Biochemist: Our target is a chemotaxis phosphatase CheX-like domain-containing protein from a Planctomycetaceae bacterium: MTATIQMPAQADVVELINDLLGLDTQAKPAQAAEICSIAEYVDGDGAAVGYMACDLASGCRLGAALTQVPAGRVDEAIKEKAIPDMLAENLGEIFNICVNLVTPEDGTRVVLGRTAHGASSPHYAELKERLDAATKVDIGMEVARYGHCTLIIAG

The starting binder is a nanobody: QVQLVETGGGSVQAGDSLTLSCAASERTSSFFLMGWYRQVPGKEREPVAALVGERGVPNYADSVEGRFTISRDNAKNTMYLRMSSLKPEDTAVYYCAARRYDPSGYIYQYWGQGTQVTVSS

Structure prediction before any mutation:
């Protein structure tokens, strides 16, 4: 029996990100962009129950905001079209905390599973295929000092 | 009630080393972020170094990278900041900080009292 995630409202996502980052975060329309980072959420048996994803710029901005990495280093990462390992690890912790946004109402325990950063990374192709097949919502926001971020939540 | 207590501050000369300690009253592995911040009078508190996640991945401000090392000893519930090649510009009050996720959905921020580091030329 596969648990079904409940899609969070934009306001709930923005509130969690605002509190997690300690930076003023405001709801904005989502902006479509090519997916760079994908996280899988799994139940106690290791079965996928949902996903979270973002484009390169959003991932770099969120990862940098977590530890207040200067915006200029974020700009360089975006220009290089690759998320640096340090920012990817920070983004992974954001995905880990966001498990509470995707936990099913029936109380099924969900944890962060695999993550992939960049199209050439291990698991990206598989996770992208699963993400594309899932029902999705796009959540846009503006994070003070860092800019626009869009998170895709799927299940 | 999480308590963070900094020790190890003091006055040193440029080029010296100094190690700060932050003792936590709860398991250091329970925080998703632990770090050091510093504040010069009249300026905003700025991040210096942080350990992210359960694995404690280090992050450093550009101004200290290569000179400062952050670490954690979970058996002693203590975080450290080893500061080498100190400069007068490193003079500040250094604060230990931690963030924890509460299962009810709240994020909590805890601060220590601060310890003064003064670097003379």
């Amino acid at each position: 029996m596969t648990a079904t995630i409940q899609m969070p409202a934009q306001a709930d996502v923005v509130e969690l990100i605002n509190d997690l980052l300690g930076l003023d975060t405001q709801a904005k329309p989502a902006q479509a962009a090519e997916i760079c980072s994908i996280a899988e959420y799994v139940d106690g048996d290791g079965a996928a129950v949902g996903y979270m994803a973002c484009d390169l710029a959003s991932g770099c901005r969120l990862g940098a905001a977590l530890t207040q990495v200067p915006a200029g280093r974020v700009d360089e990462a975006i220009k290089e079209k690759a998320i640096p390992d340090m920012l990817a690890e920070n983004l992974g912790e954001i995905f880990n905390i966001c498990v509470n946004l995707v936990t099913p109402e029936d109380g099924t325990r969900v944890v962060l599973g695999r993550t992939a950063h960049g199209a050439s990374s291990p698991h990206y192709a598989e996770l992208k295929e699963r993400l594309d097949a899932a029902t999705k919502v796009d959540i846009g926001m503006e994070v003070a000092r860092y800019g626009h971020c869009t998170l895709i939540i799927a299940g | 009630q999480v308590q963070l207590v900094e020790t190890g501050g003091g006055s040193v000369q440029a080029g010296d080393s100094l190690t700060l300690s932050c003792a936590a009253s709860e398991r250091t592995s329970s925080f998703f972020l632990m770090g050091w911040y510093r504040q010069v009078p009249g300026k905003e508190r700025e991040p210096v170094a942080a350990l992210v996640g359960e694995r404690g991945v280090p992050n450093y401000a550009d101004s200290v990278e290569g000179r400062f090392t952050i670490s954690r000893d979970n058996a002693k519930n203590t975080m450290y900041l080893r500061m080498s090649s100190l400069k007068p510009e490193d003079t500040a009050v250094y604060y230990c900080a931690a963030r924890r996720y509460d299962p009810s959905g709240y994020i909590y921020q805890y601060w220590g009292q601060g310890t003064q580091v003064t670097v003379s030329s």

How does it sit?

Structural biologist: Mostly against helices. With each chain numbered sequentially, CDR1 lays F32 against target E93 and I97, and L33 against target L66. In CDR2, V52 meets target N90 and E93, V57 rests on target E89, and R55 forms a salt bridge with that glutamate. Binder N59 hydrogen-bonds to target T67 and N90, while framework D62 pairs with target R73. In CDR3, R99 hydrogen-bonds to the target backbone at L20 and L21, Y101 covers target I97 and hydrogen-bonds to N100, and I107 leans on target D19 and L20.

These structures, and every verdict on binding, are computed rather than measured.

Biochemist: G53L, Y101I and I107T: good idea or bad for binding?

Structural biologist: Bad; predicted binding drops. Binder I101 trades target I97 and N100 for L20, T107 hydrogen-bonds to the backbone of target D19, and L53 finds no lasting partner. The nanobody shifts, loosening CDR2's packing against target E89 and N90, and the new contacts apparently don't compensate.

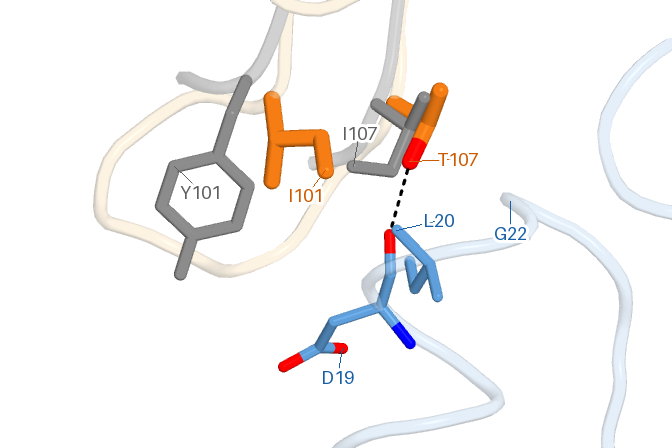
Y101I and I107T near target D19, L20 and G22, with the old binder overlaid on the new pose, old side chains gray, new ones orange and target residues blue. The close-ups each come from a single predicted structure, whose polar contacts are dashed; the text goes by what most predictions agree on, which may be fewer bonds.

Biochemist: Say we introduce F32D and Y101F. Gain, loss or no real change?

Structural biologist: A predicted loss. Binder D32 replaces aromatic packing with a negative charge beside target E93, which probably repels it. F101 keeps target I97 but lacks the hydroxyl to bond with N100.

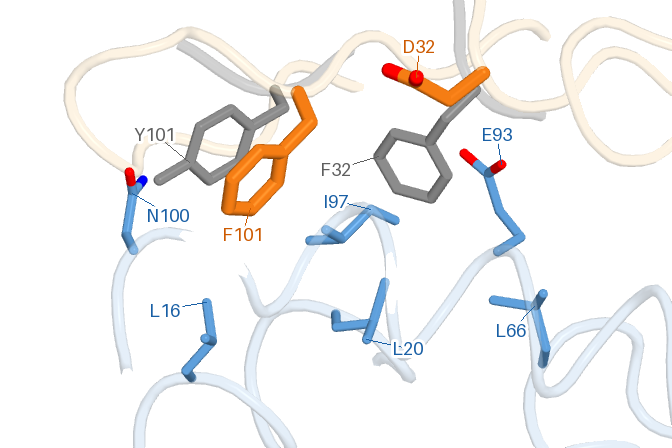
F32D and Y101F beside target E93, I97 and N100.

Biochemist: Would F32W, G53N and Y101D make a stronger or weaker binder?

Structural biologist: Much weaker, by prediction, with no reliable placement to inspect. Aspartate plausibly suits hydrophobic target I97 poorly, and tryptophan may crowd the space binder F32 fills.

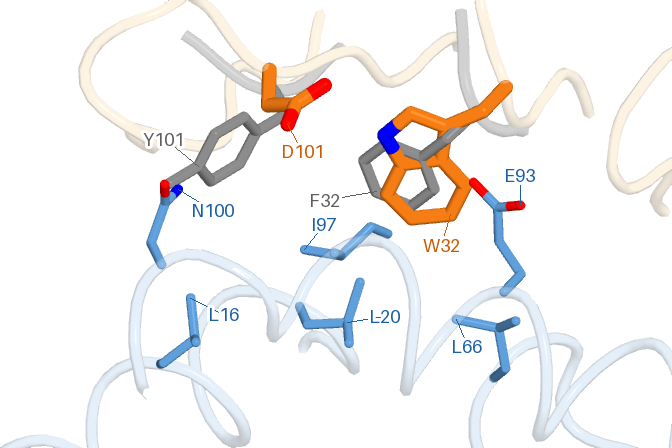
F32W and Y101D with target E93, I97 and N100.

Biochemist: What's the effect of R99L with G105Y?

Structural biologist: Negative, as modelled. Leucine's side chain cannot reproduce binder R99's hydrogen bonds to target L20 and L21. Binder Y105 settles against target N100, but Y101 loses its bond there.

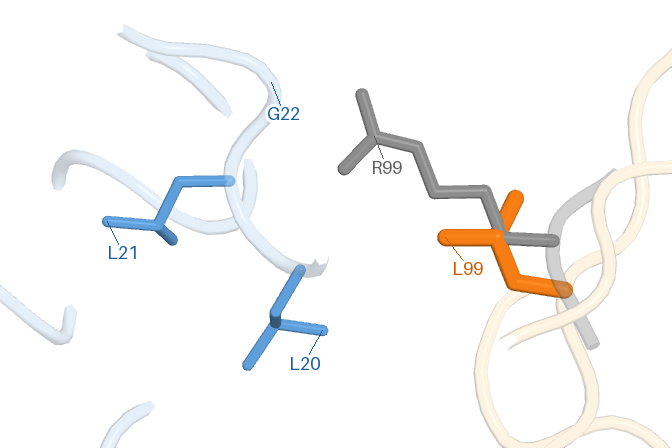
R99L near target L20, L21 and G22.

Biochemist: What do G53Y and N59G do to the strength of the complex?

Structural biologist: They're predicted to weaken it greatly. Binder G59 has only a backbone bond to target T67, where asparagine also reaches N90 and M86. Y53 gains no steady contact, the pose moves, and R55's salt bridge to target E89 breaks. Losing the asparagine may unseat CDR2, though the added tyrosine could contribute.

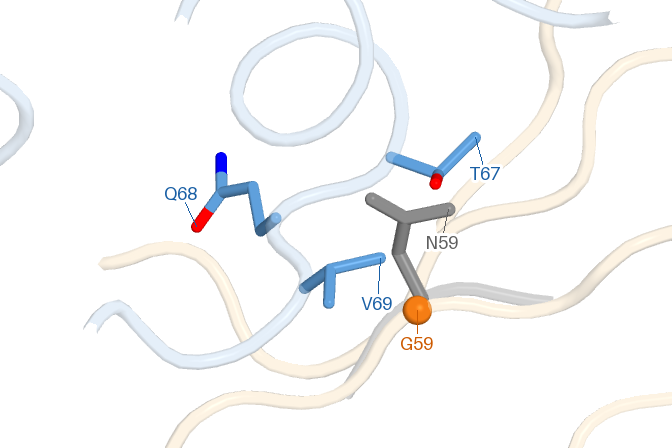
N59G near target T67, Q68 and V69, with the old binder overlaid on the new pose.

Biochemist: After L33F and P58V, does the binder attach better?

Structural biologist: No, far less well in the prediction, and its position is uncertain. A ring may be too bulky where binder L33 meets target L66. Binder P58 only grazes target M86, but replacing proline could alter the loop's shape.

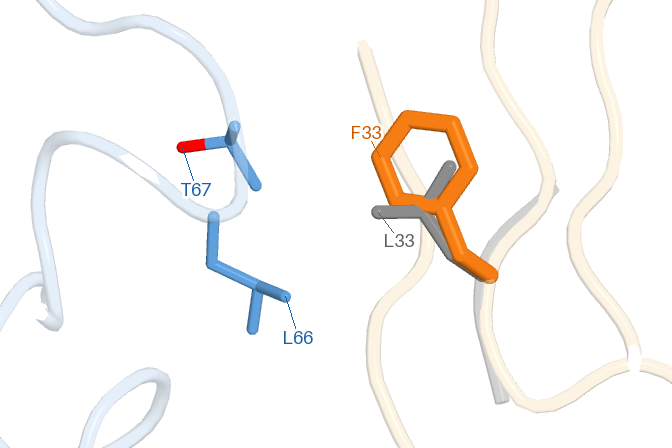
L33F beside target L66 and T67.

Biochemist: Is F32V with L33I a good idea?

Structural biologist: No, computed affinity falls. Binder V32 still meets target E93 and I97, I33 still meets target L66, and R99 adds a bond to that leucine's backbone. The contacts don't explain this loss.

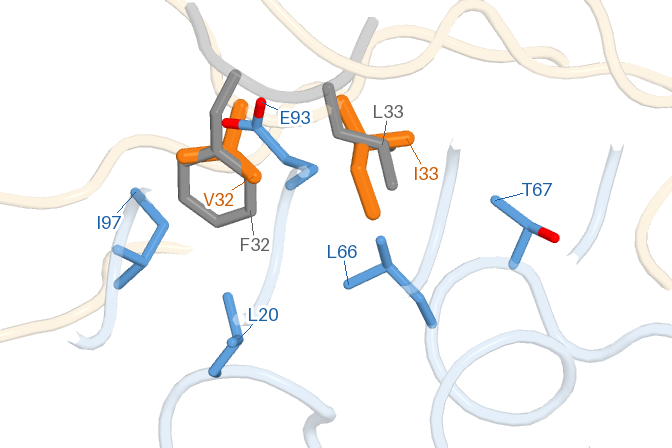
F32V and L33I with target L66, E93 and I97.

Biochemist: Suppose we make F32N, G53R and R99W. Gain or loss?

Structural biologist: A large predicted loss. Binder N32 swaps packing for a hydrogen bond to target E93, R53 merely brushes the target's glutamates, and W99 gives up the bonds to target L20 and L21. The mutant shifts, with Y101 leaving target N100. The new polar contact seems a poor exchange.

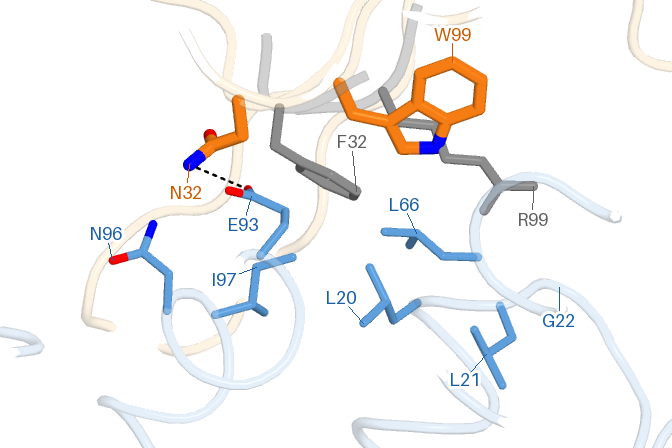
F32N and R99W with target L20, L21, E93 and I97.

Biochemist: Stronger or weaker with F32R and L33E?

Structural biologist: Predicted to be far weaker. Binder R32 gains a salt bridge to target E93 but leaves I97, while E33 hardly reaches target L66, and Y101 loses target N100. Charge pairing probably can't repay the lost hydrophobic packing.

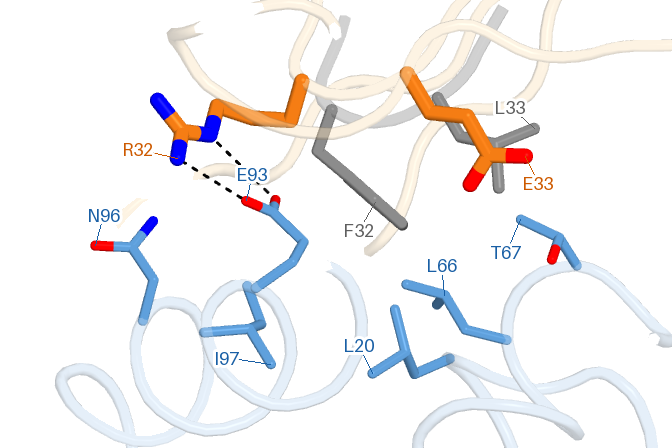
F32R and L33E near target L66, E93 and I97.

Biochemist: And the effect of E54D with R99Q?

Structural biologist: Strongly negative, computationally. Binder D54 loses only a glancing contact with target E93. Q99, shorter than arginine and uncharged, loses the backbone bonds to target L20 and L21, making it the likelier cause.

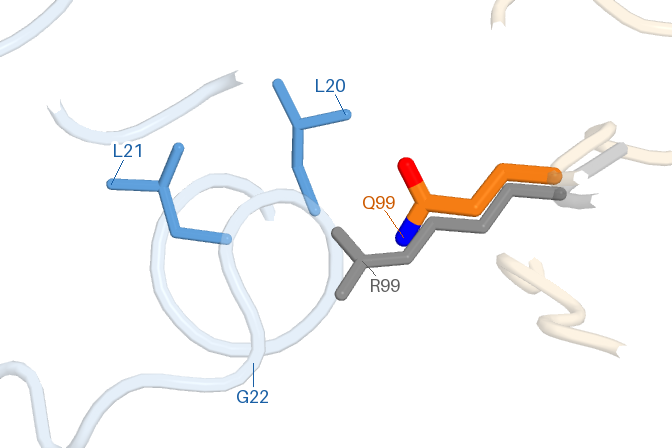
R99Q beside target L20, L21 and G22.

Biochemist: What do F32L, L33R and G105N do to the complex?

Structural biologist: They sharply weaken modelled binding, leaving no trustworthy pose. I suspect the long, charged arginine beside hydrophobic target L66, but can't separate it from the other changes.

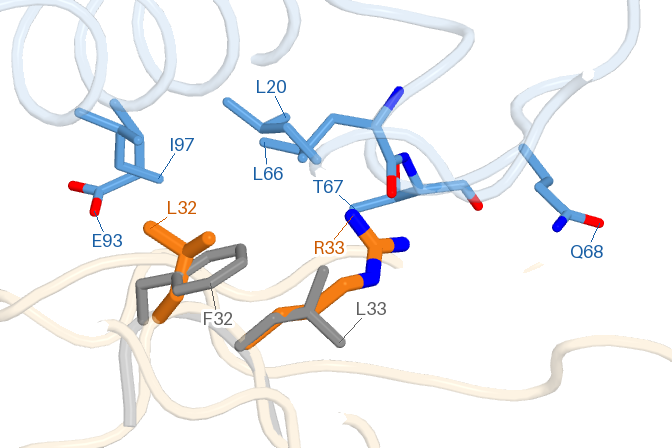
F32L and L33R overlaid on the earlier pose, near target L66, E93 and I97.

Biochemist: Does it attach better with F32I and G105D?

Structural biologist: No, it's expected to attach less well. Binder I32 only skims target E93 and I97, suggesting it can't fill the ring's space. D105 brings a negative charge near target D19, which may also cost something.

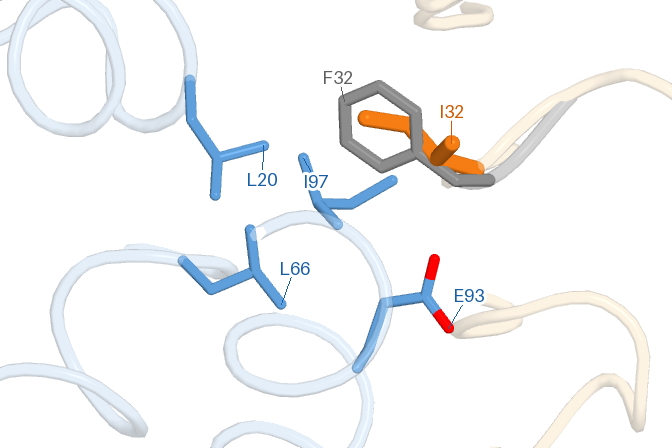
F32I among target L20, L66, E93 and I97.

Biochemist: L33F with V57L: good idea or bad?

Structural biologist: Bad; predicted binding drops steeply, and no dependable arrangement emerges. Both side chains grow, at positions facing target L66 and E89 respectively. Both mutants containing L33F fare alike, which points to crowding there without proving it.

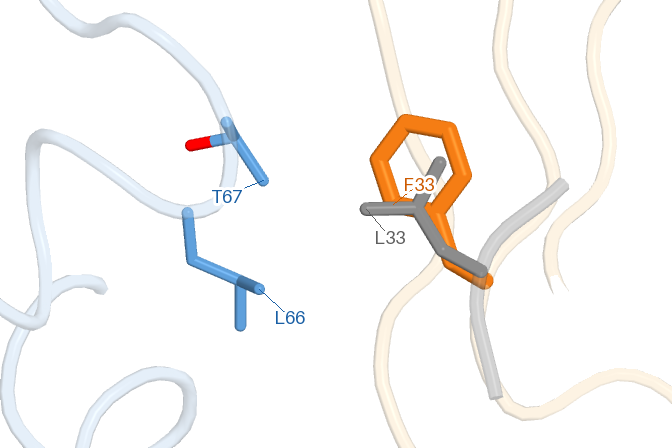
L33F with target L66 and T67.

Biochemist: Say we engineer in R99K and P103S. Gain or loss?

Structural biologist: A predicted gain, so this mutant replaces the starting design as the running best. Binder K99 keeps the backbone bonds to target L20 and L21; like arginine, lysine offers a charged donor suited to carbonyl oxygens. S103 grazes target N100, which binder Y101 releases. Binder I107 now reaches target L16, and framework P47 meets target Q68. That extra packing may explain the gain, though neither change is isolated.

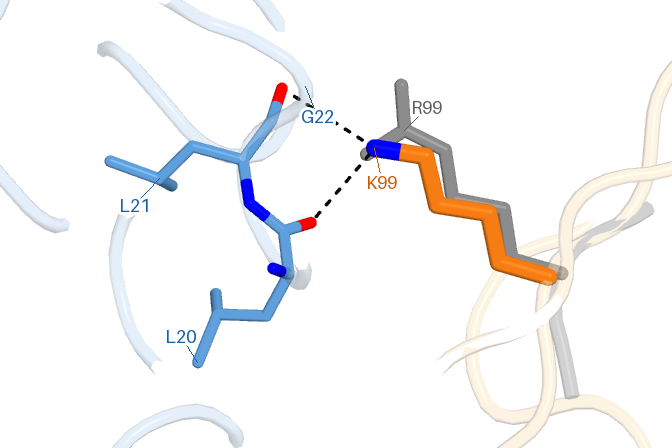
R99K near target L20, L21 and G22.

Biochemist: On that background, would L33S and Y101F be stronger or weaker?

Structural biologist: Much weaker in the prediction, with no convincing pose. In the running best, binder L33 only brushes target L66 and T67, and Y101 rests on target I97 without bonding to N100, so lost contacts explain little. Perhaps the leucine also supports the binder's loops.

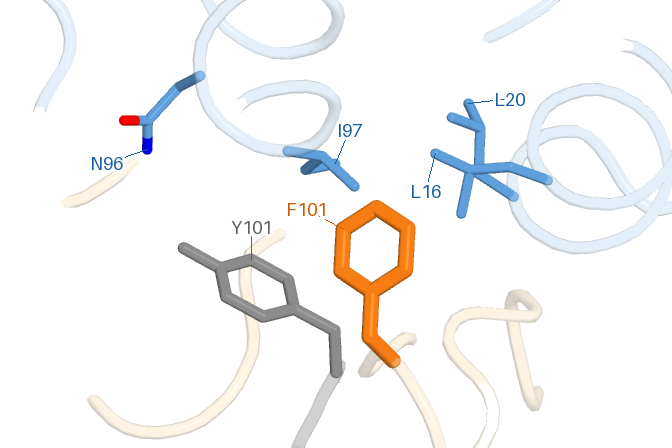
Y101F overlaid on the earlier pose, near target L16, L20, N96 and I97.

Biochemist: What's the effect of V57T with Y101V?

Structural biologist: Positive, as computed, and both join the running best. Threonine resembles valine in shape, so binder T57 stays against target E89 while adding a hydrogen bond, although R55's salt bridge there disappears. V101 still covers target I97, suggesting a ring is unnecessary in this background.

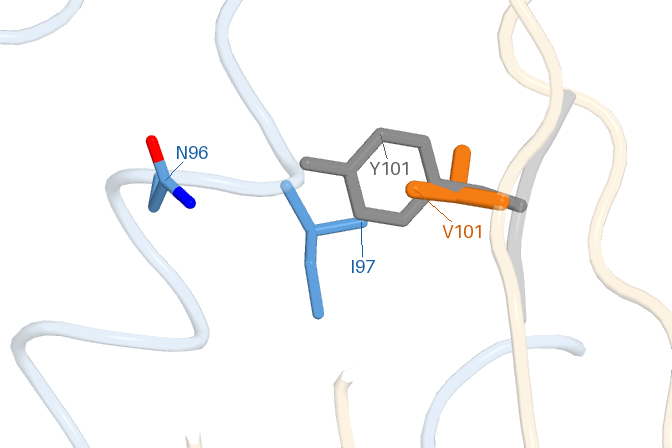
Y101V beside target N96 and I97.

Biochemist: What does adding R55G, Y106K and Q109D do to the complex?

Structural biologist: It's predicted to strengthen it, and all three are kept. Binder positions 55 and 106 have no lasting target contact before or after, and D109 just grazes target D19. Binder T57 exchanges packing for a backbone hydrogen bond to target E89, while K99 loses its bonds to target L20 and L21. These contacts leave the gain unexplained.

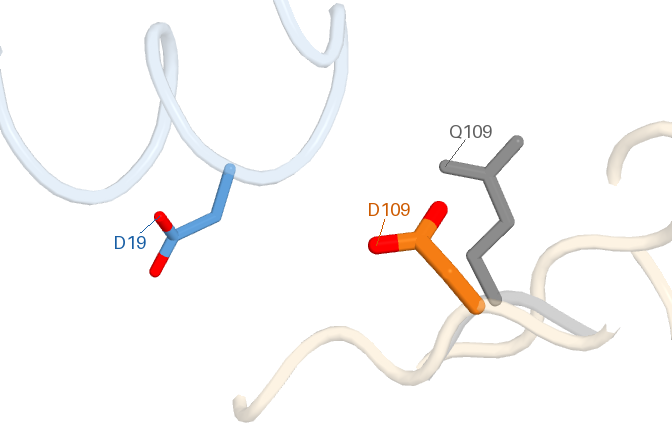
Q109D near target D19.

Biochemist: Which design is best overall?

Structural biologist: That mutant, carrying R55G, V57T, R99K, Y101V, P103S, Y106K and Q109D. Its interface is confidently modelled, and its predicted binding is far better than the starting design's: QVQLVETGGGSVQAGDSLTLSCAASERTSSFFLMGWYRQVPGKEREPVAALVGEGGTPNYADSVEGRFTISRDNAKNTMYLRMSSLKPEDTAVYYCAAKRVDSSGKIYDYWGQGTQVTVSS

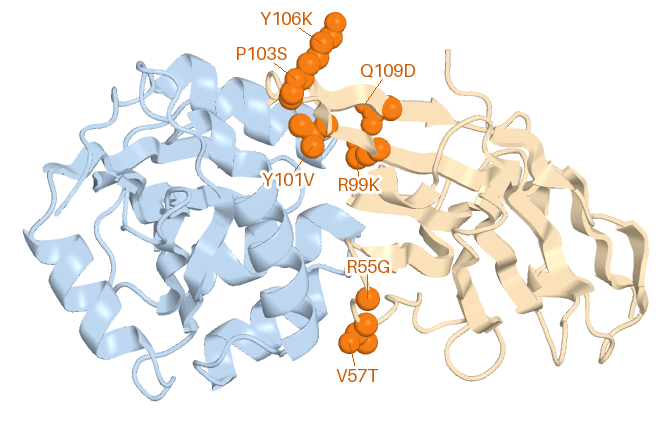
The whole final complex, target pale blue and binder pale orange, with side chains that differ from the start as orange spheres.

Biochemist: So what does this target want from a binder?

Structural biologist: The predictions favor hydrophobic packing bordered by well-placed polar groups. Binder F32 supplies a ring against target L20, E93 and I97. Aliphatic side chains extend the packing: V52 against target L66, N90 and E93, V101 against target I97, and I107 against target L16 and L20. For polar partners, they favor N59's amide at target T67 and N90, T57's hydroxyl at target E89, and D62's carboxylate at target R73. Binder position 99 does best with a long, positive side chain beside target L20, although its hydrogen bonds don't persist in the best design.

Because the changes come in groups, individual blame is tentative. Still, every mutant replacing binder F32, L33, G53 or N59 is predicted to bind worse. The predictions favor keeping those residues, and avoiding charge at binder positions 32, 33 and 101, extra bulk at 33, and uncharged replacements at 99.